Client: The target is a DUF600 family protein from Spirobacillus cienkowskii: MSQEIMICEKITQLIKPTMPDDLYKIVFKIGVESNAKSISYNTFFENKKNKDISDNFEVPDEVTDNILVLFEELWYFMQEKHGMWSLCYFYVYQNGDFKIDYIFNPSNCFRSEYSRKYNFIDQ

The starting nanobody is: QVQLQESGGGLVQAGGSLRLSCAASGSVSSTSPRTWYRQAPGKQREWVATMFSDGSAFYASSVEGRFTLSRDNAKNTVYLQMNSLKPEDTAVYYCNLYLRGQSYWGQGTQVTVSS

Modelled complex:
């Protein structure tokens, strides 16, 4: 199992028990400064009725701290293999599945088309 | 606030062992995630291992099987047992603690592995 998959599975493992039964998915929007000196995040969620409620989903502080460490580890791993991403969207579904979309800092410009998998925000 | 104190570094021959300690003090839970990084001169900082709040740990592939994390919650201390040391493990080892979205660093402890 790749390091990337192991990290993503751990994030999912930490989040899933905190999800109320009426949610369909949670989306984490993770931003990283170019040298990982700061990491920011926002959470979004979609209930099972497909209502777009952008209210914070309260993730306990301890869980948040652990997943932010995991995103930093993911950043270091990915820079060695594929490059430095500046933004990613991490999806956790009620059934325990996950999805991740990366946006790298390309030399030619950062654009939303690199994040063409951002169905949550455009929908 | 939160302060981290690394200790246990030193000079050791290849194949030897060292145990690093990262003691945390201040307004911090003993279960806050604790990470070891290392940095050799002229190189980027490298992730080594993380102890998560639930007591599980992840290791970089370069150290897996040789390094082991453990935790003493009463002392608010995380240990990195480093076995089968190689010259490539020579670096300053830093402890990092993440609390409420903020990262806290210790001063670092030097590990030197001679051939």

Consultant: All structures and binding effects here are predicted from computer-built interfaces, not measured.

Client: Is mutating the binder's phenylalanine 52 to tryptophan and serine 53 to phenylalanine neutral for binding?

Consultant: No, it's predicted to be very detrimental. In the starting CDR2 loop, Phe52 rests against the target's Lys10, Asn66 and Leu70, while Ser53 hydrogen-bonds to target Glu62 and Asn66. The variant has no reliable pose, perhaps because the larger rings don't fit.

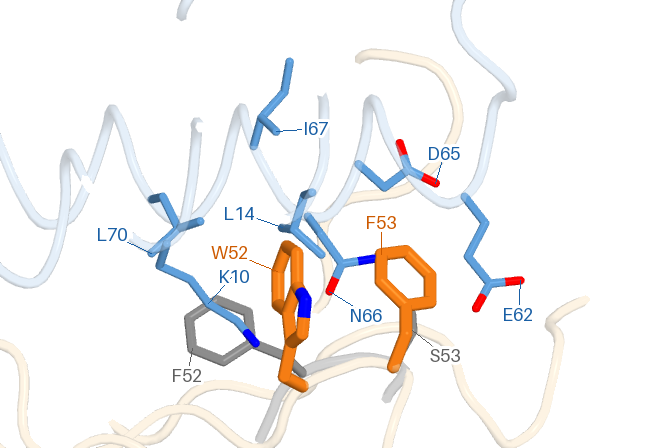
Phenylalanine 52 to tryptophan and serine 53 to phenylalanine, with old side chains gray, new ones orange, and target residues including Lys10 and Asn66 blue. Throughout, dashed lines are the polar contacts of just the one model drawn; the description keeps to bonds found in a majority of the models.

Client: Consider phenylalanine 52 to tyrosine with serine 53 to arginine. Does that raise, lower or preserve binding?

Consultant: It lowers predicted binding sharply. Both side chains grow again, and the binder can't be placed with confidence. Crowding is plausible, but this step can't separate the mutations.

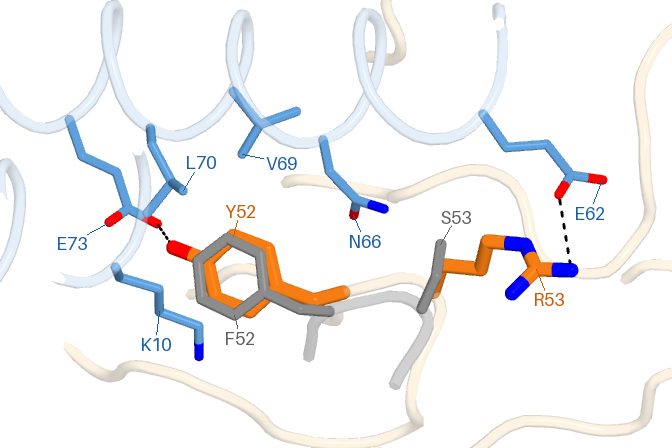
Phenylalanine 52 to tyrosine and serine 53 to arginine, with target Glu62 and Asn66.

Client: I'm deciding whether to order threonine 50 to arginine with phenylalanine 58 to tryptophan. Better or worse?

Consultant: Far worse; modelled binding drops. Binder Thr50 touches target Val69 and hydrogen-bonds to Glu73, while binder Phe58 lies against target Met6, Ile7, Lys10 and Leu70. Arginine could in principle pair with the glutamate, but no dependable pose emerges, possibly because of the added bulk.

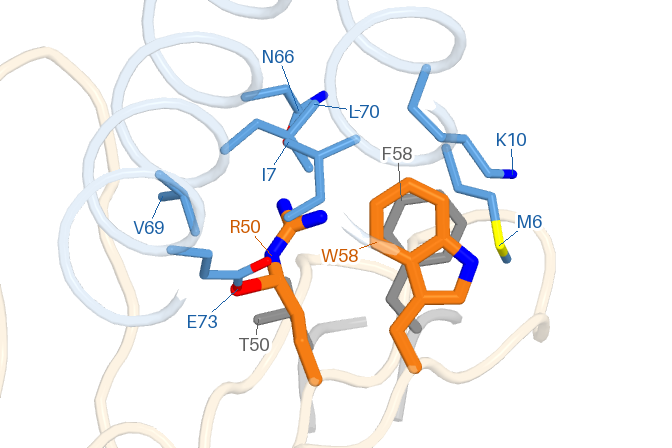
Threonine 50 to arginine and phenylalanine 58 to tryptophan, with target Ile7 and Glu73.

Client: Does phenylalanine 52 to leucine make a better or worse binder?

Consultant: A better one, by prediction, and it becomes the best design so far. Leucine keeps the contacts with target Lys10, Asn66 and Leu70, and binder Tyr98 gains a hydrogen bond to target Glu72. A compact, branched hydrophobic side chain may sit more comfortably against these helical residues.

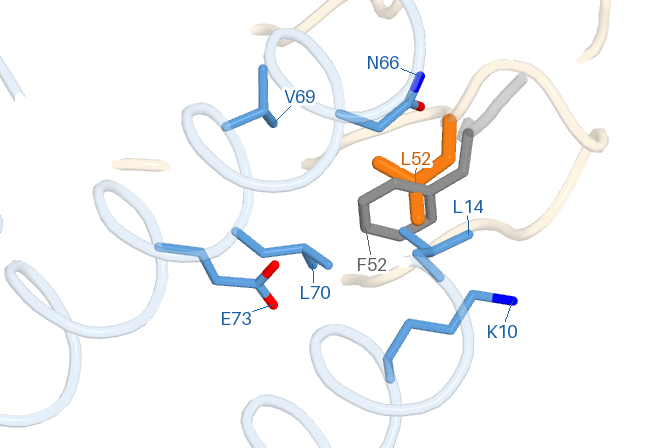
Phenylalanine 52 to leucine, with target Lys10, Asn66 and Leu70.

Client: Is glutamine 102 to proline neutral?

Consultant: No, it's computed to be strongly detrimental. This CDR3 glutamine has no lasting target contact, so contacts don't explain why the pose becomes uncertain. Proline may distort the loop.

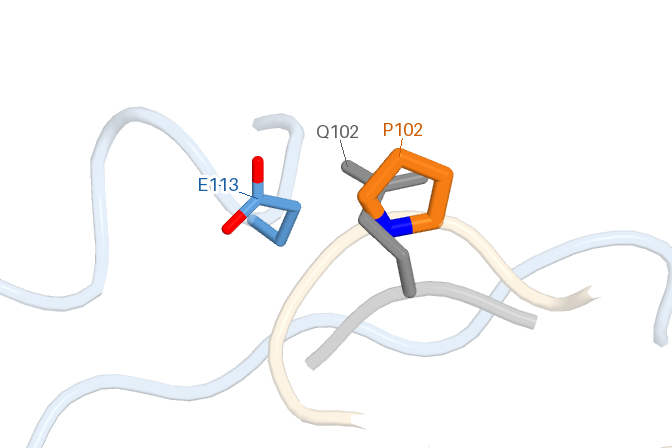
Glutamine 102 to proline, with target Glu113.

Client: Take tyrosine 98 to phenylalanine with arginine 100 to lysine. Does binding rise, fall or hold?

Consultant: It's predicted to rise, and both CDR3 mutations carry forward. Phe98 loses the hydrogen bond to target Glu72 but stays against Asp65, Leu68 and Val69. Lys100 keeps the backbone bond to target Asp65, without arginine's contact with Asp61. Those losses don't explain the gain, and neither mutation can be credited alone.

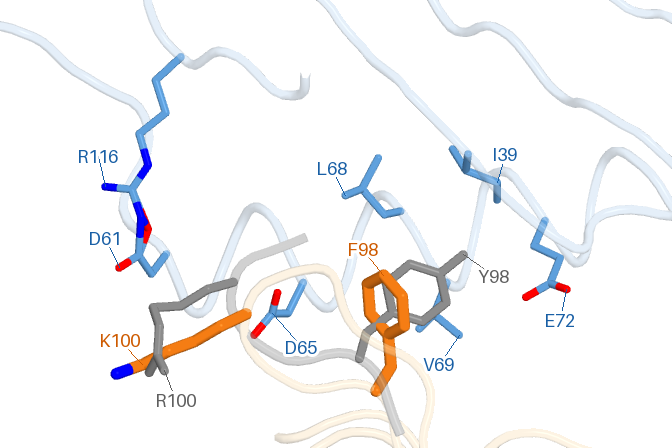
Tyrosine 98 to phenylalanine and arginine 100 to lysine, with target Asp61, Asp65 and Glu72.

Client: If I order phenylalanine 98 to alanine with leucine 99 to glutamine, is it better or worse than the best design so far?

Consultant: Neither; expected binding is about the same, so the pair isn't kept. Ala98 still reaches target Leu68 and Val69 but not Asp65, which either residue at binder position 99 only grazes. The binder shifts, trading contacts elsewhere, which may offset the missing ring.

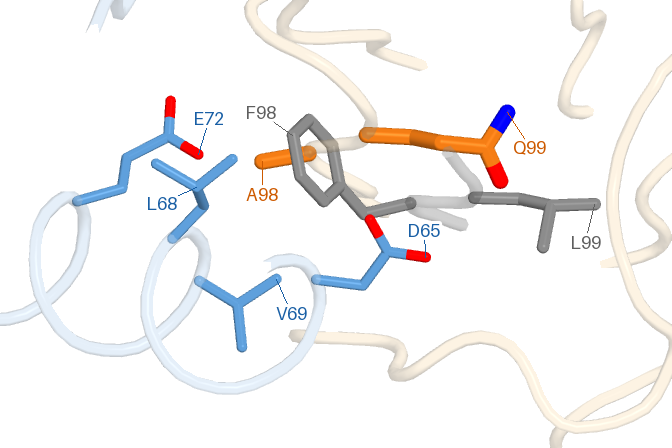
Phenylalanine 98 to alanine and leucine 99 to glutamine, with target Asp65, Leu68 and Val69.

Client: Does serine 53 to arginine alone make a better or worse binder?

Consultant: A much worse one in the predictions. Ser53 hydrogen-bonds to target Asn66 through both backbone and side chain. Arginine yields no trustworthy pose and is probably too large, despite the acidic residues nearby.

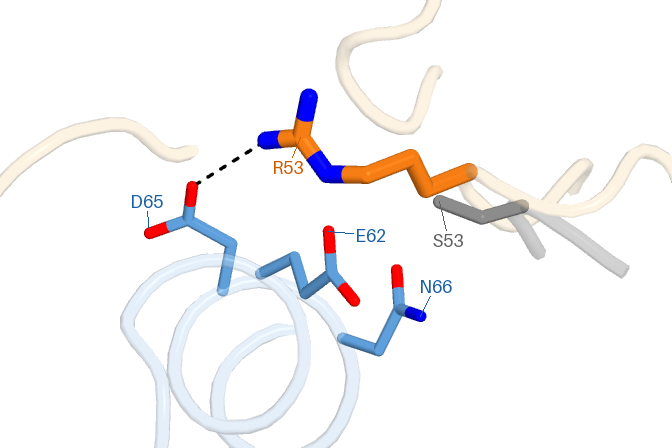
Serine 53 to arginine, with target Glu62, Asp65 and Asn66.

Client: Is aspartate 54 to arginine a neutral change?

Consultant: No, predicted binding suffers badly. CDR2 loses the salt bridge from Asp54 to target Lys10, along with binder Ser56's hydrogen bond to that lysine. Arginine finds no steady partner, and the like charges presumably repel.

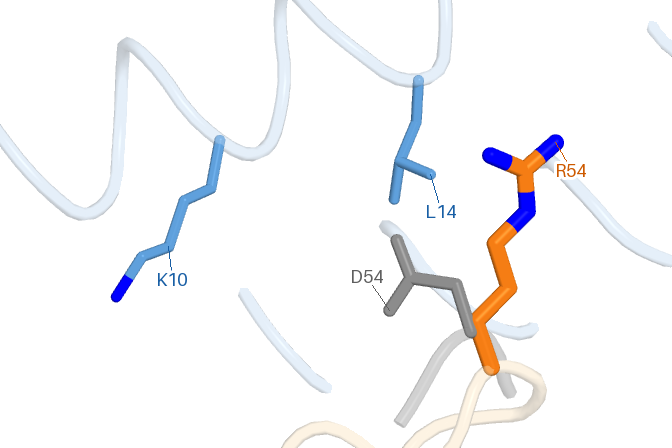
Aspartate 54 to arginine, with target Lys10 and Leu14.

Client: Consider leucine 52 to aspartate. Does it raise, lower or preserve binding?

Consultant: It lowers computed binding greatly, leaving no credible pose. Leucine nestles against target Lys10, Asn66 and Leu70, and burying a charge there likely costs more than pairing with the lysine could repay.

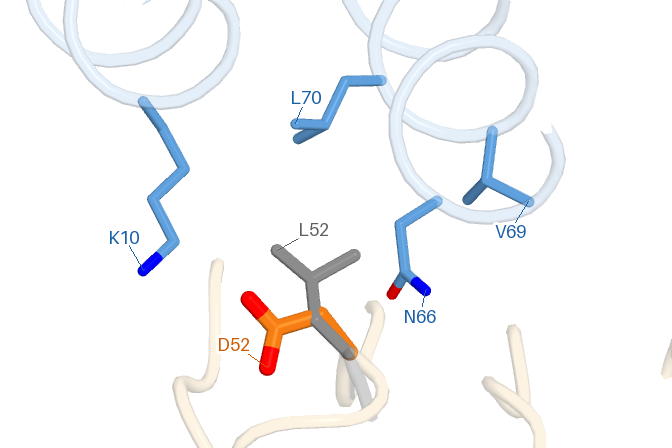
Leucine 52 to aspartate, with target Lys10 and Leu70.

Client: Suppose I order leucine 52 to serine. Better or worse?

Consultant: Far worse by prediction, with the placement unresolved. Serine is probably too small and polar to replace leucine against target Leu70.

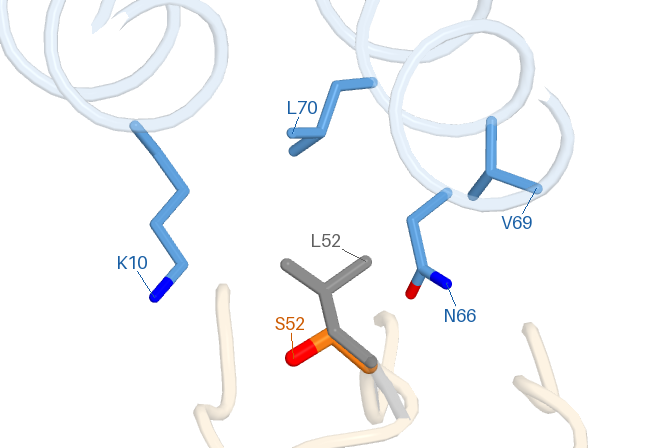
Leucine 52 to serine, with target Asn66 and Leu70.

Client: Would serine 53 to glycine with leucine 99 to phenylalanine give a better or worse binder?

Consultant: A worse one, as modelled. Gly53 keeps the backbone bond to target Asn66 but loses the side-chain bond, while Phe99, like leucine, only brushes target Asp65. Binder Thr31 and Pro33 gain contacts, apparently without compensating. The missing hydroxyl may matter, though this step doesn't isolate it.

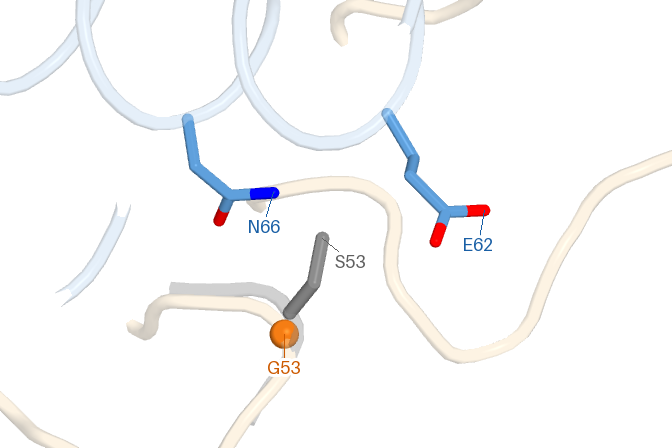
Serine 53 to glycine, with target Glu62 and Asn66.

Client: Is leucine 99 to proline with glycine 101 to threonine neutral?

Consultant: No, it's predicted to be highly detrimental, with no convincing pose. Leu99 hardly meets the target, but Gly101's backbone hydrogen-bonds to target Asp65. Adding proline or removing glycine could bend CDR3 out of the shape that bond needs.

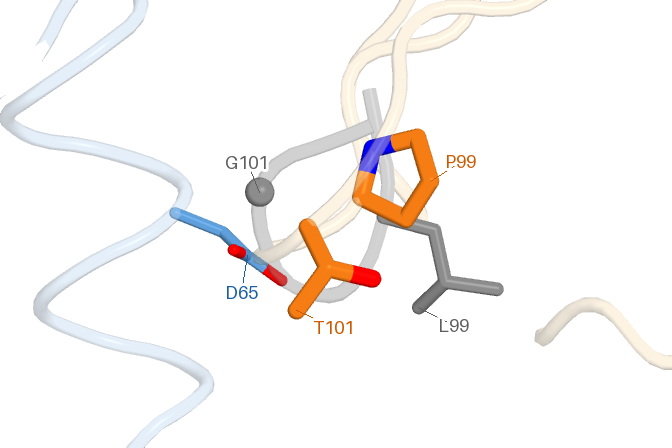
Leucine 99 to proline and glycine 101 to threonine, with target Asp65.

Client: Take leucine 52 to methionine. Does binding rise, fall or hold?

Consultant: Predicted binding falls steeply. Leucine's fit against target Lys10, Asn66 and Leu70 gives way to an uncertain pose. Methionine is also hydrophobic, but longer and unbranched, which suggests shape matters here.

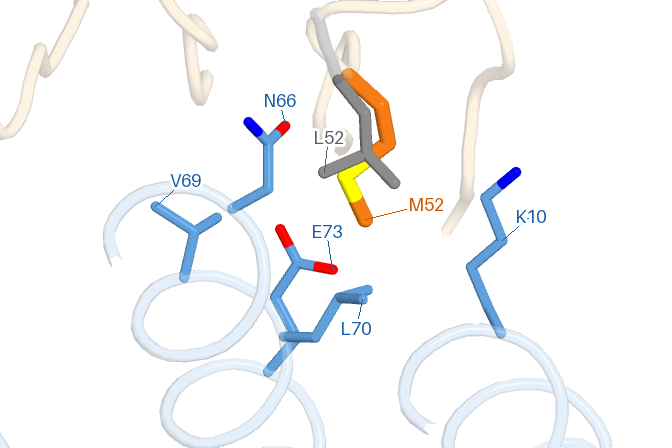
Leucine 52 to methionine, with target Lys10, Asn66 and Leu70.

Client: I'm weighing an order for serine 53 to threonine with lysine 100 to histidine. Better or worse?

Consultant: Neither; modelled binding is comparable, so the best design so far stands. Thr53 preserves the hydrogen bonding to target Asn66 and also touches Glu62. His100 retains the bond to target Asp65, which comes from the backbone.

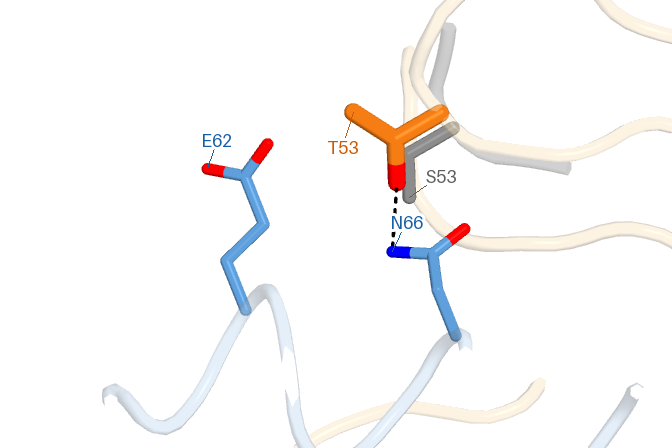
Serine 53 to threonine, with target Glu62 and Asn66.

Client: Does phenylalanine 58 to threonine with leucine 99 to glutamine make a better or worse binder?

Consultant: A better one, by prediction, and both mutations are kept. Position 58 leaves target Ile7, Lys10 and Leu70 and hydrogen-bonds to Glu73, taking over from binder Thr50. Binder Ser56 loses its bond to target Lys10, and binder Pro33 regains contact with target Asp65, which position 99 still only skims. The threonine may suit the glutamate, but the credit can't be divided.

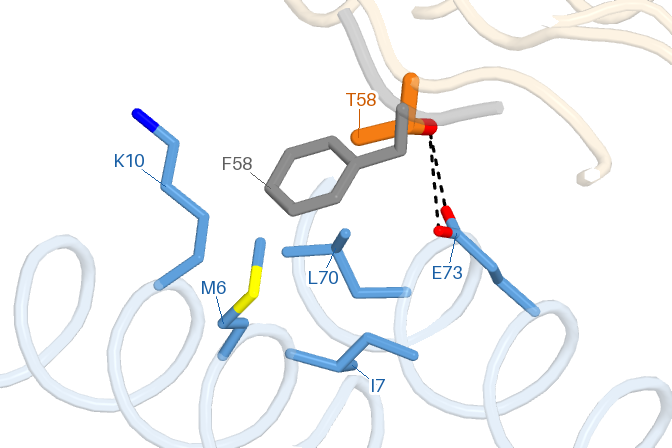
Phenylalanine 58 to threonine, with target Ile7, Leu70 and Glu73.

Client: Is phenylalanine 98 to asparagine neutral?

Consultant: No, it's expected to weaken binding. The ring lies against target Lys37, Asp65, Leu68 and Val69, whereas asparagine reaches only Val69. Since alanine is tolerated in an earlier paired step, polarity may matter more than lost size.

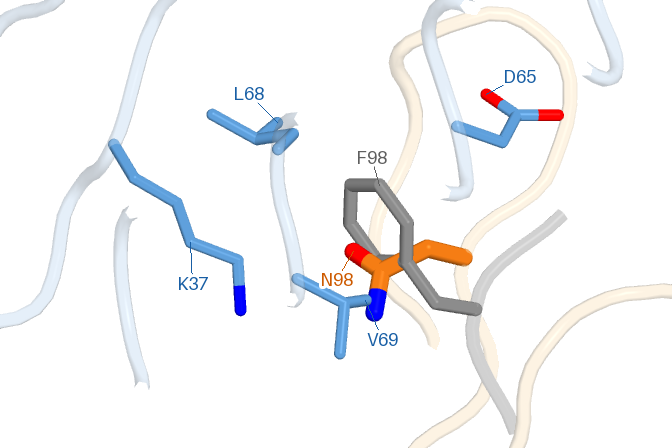
Phenylalanine 98 to asparagine, with target Lys37, Leu68 and Val69.

Client: Which design comes out best overall?

Consultant: The one carrying Leu52, Thr58, Phe98, Gln99 and Lys100, which has a confident modelled interface and is predicted to bind far better than the start: QVQLQESGGGLVQAGGSLRLSCAASGSVSSTSPRTWYRQAPGKQREWVATMLSDGSATYASSVEGRFTLSRDNAKNTVYLQMNSLKPEDTAVYYCNLFQKGQSYWGQGTQVTVSS

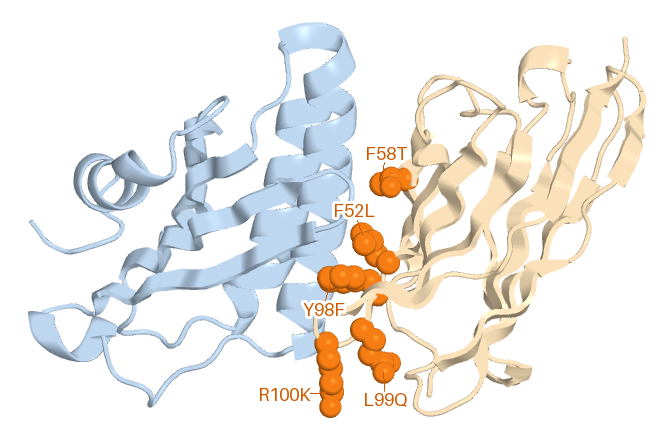
The final complex, with the target pale blue, the binder pale orange and the mutated side chains as orange spheres.

Client: What does this target want from a binder?

Consultant: The predictions favor nonpolar contact with the target's helical Leu68, Val69 and Leu70, surrounded by polar bonds. In the binder, that means leucine at 52, a nonpolar side chain such as phenylalanine at 98, and Pro33 and Thr50 against target Val69.

Around these, they favor serine or threonine at 53 for target Asn66, aspartate at 54 for target Lys10, and a backbone at 100 and 101 that reaches target Asp65. Threonine at 58, facing target Glu73, is favored together with binder Gln99. Framework residues Tyr37, Arg45 and Trp47 also meet the target, though no step varies them.

The predictions argue against bulk at 53, positive charge at 54, aspartate, serine or methionine at 52, asparagine at 98, enlarging 50 and 58 together, and probably proline in CDR3.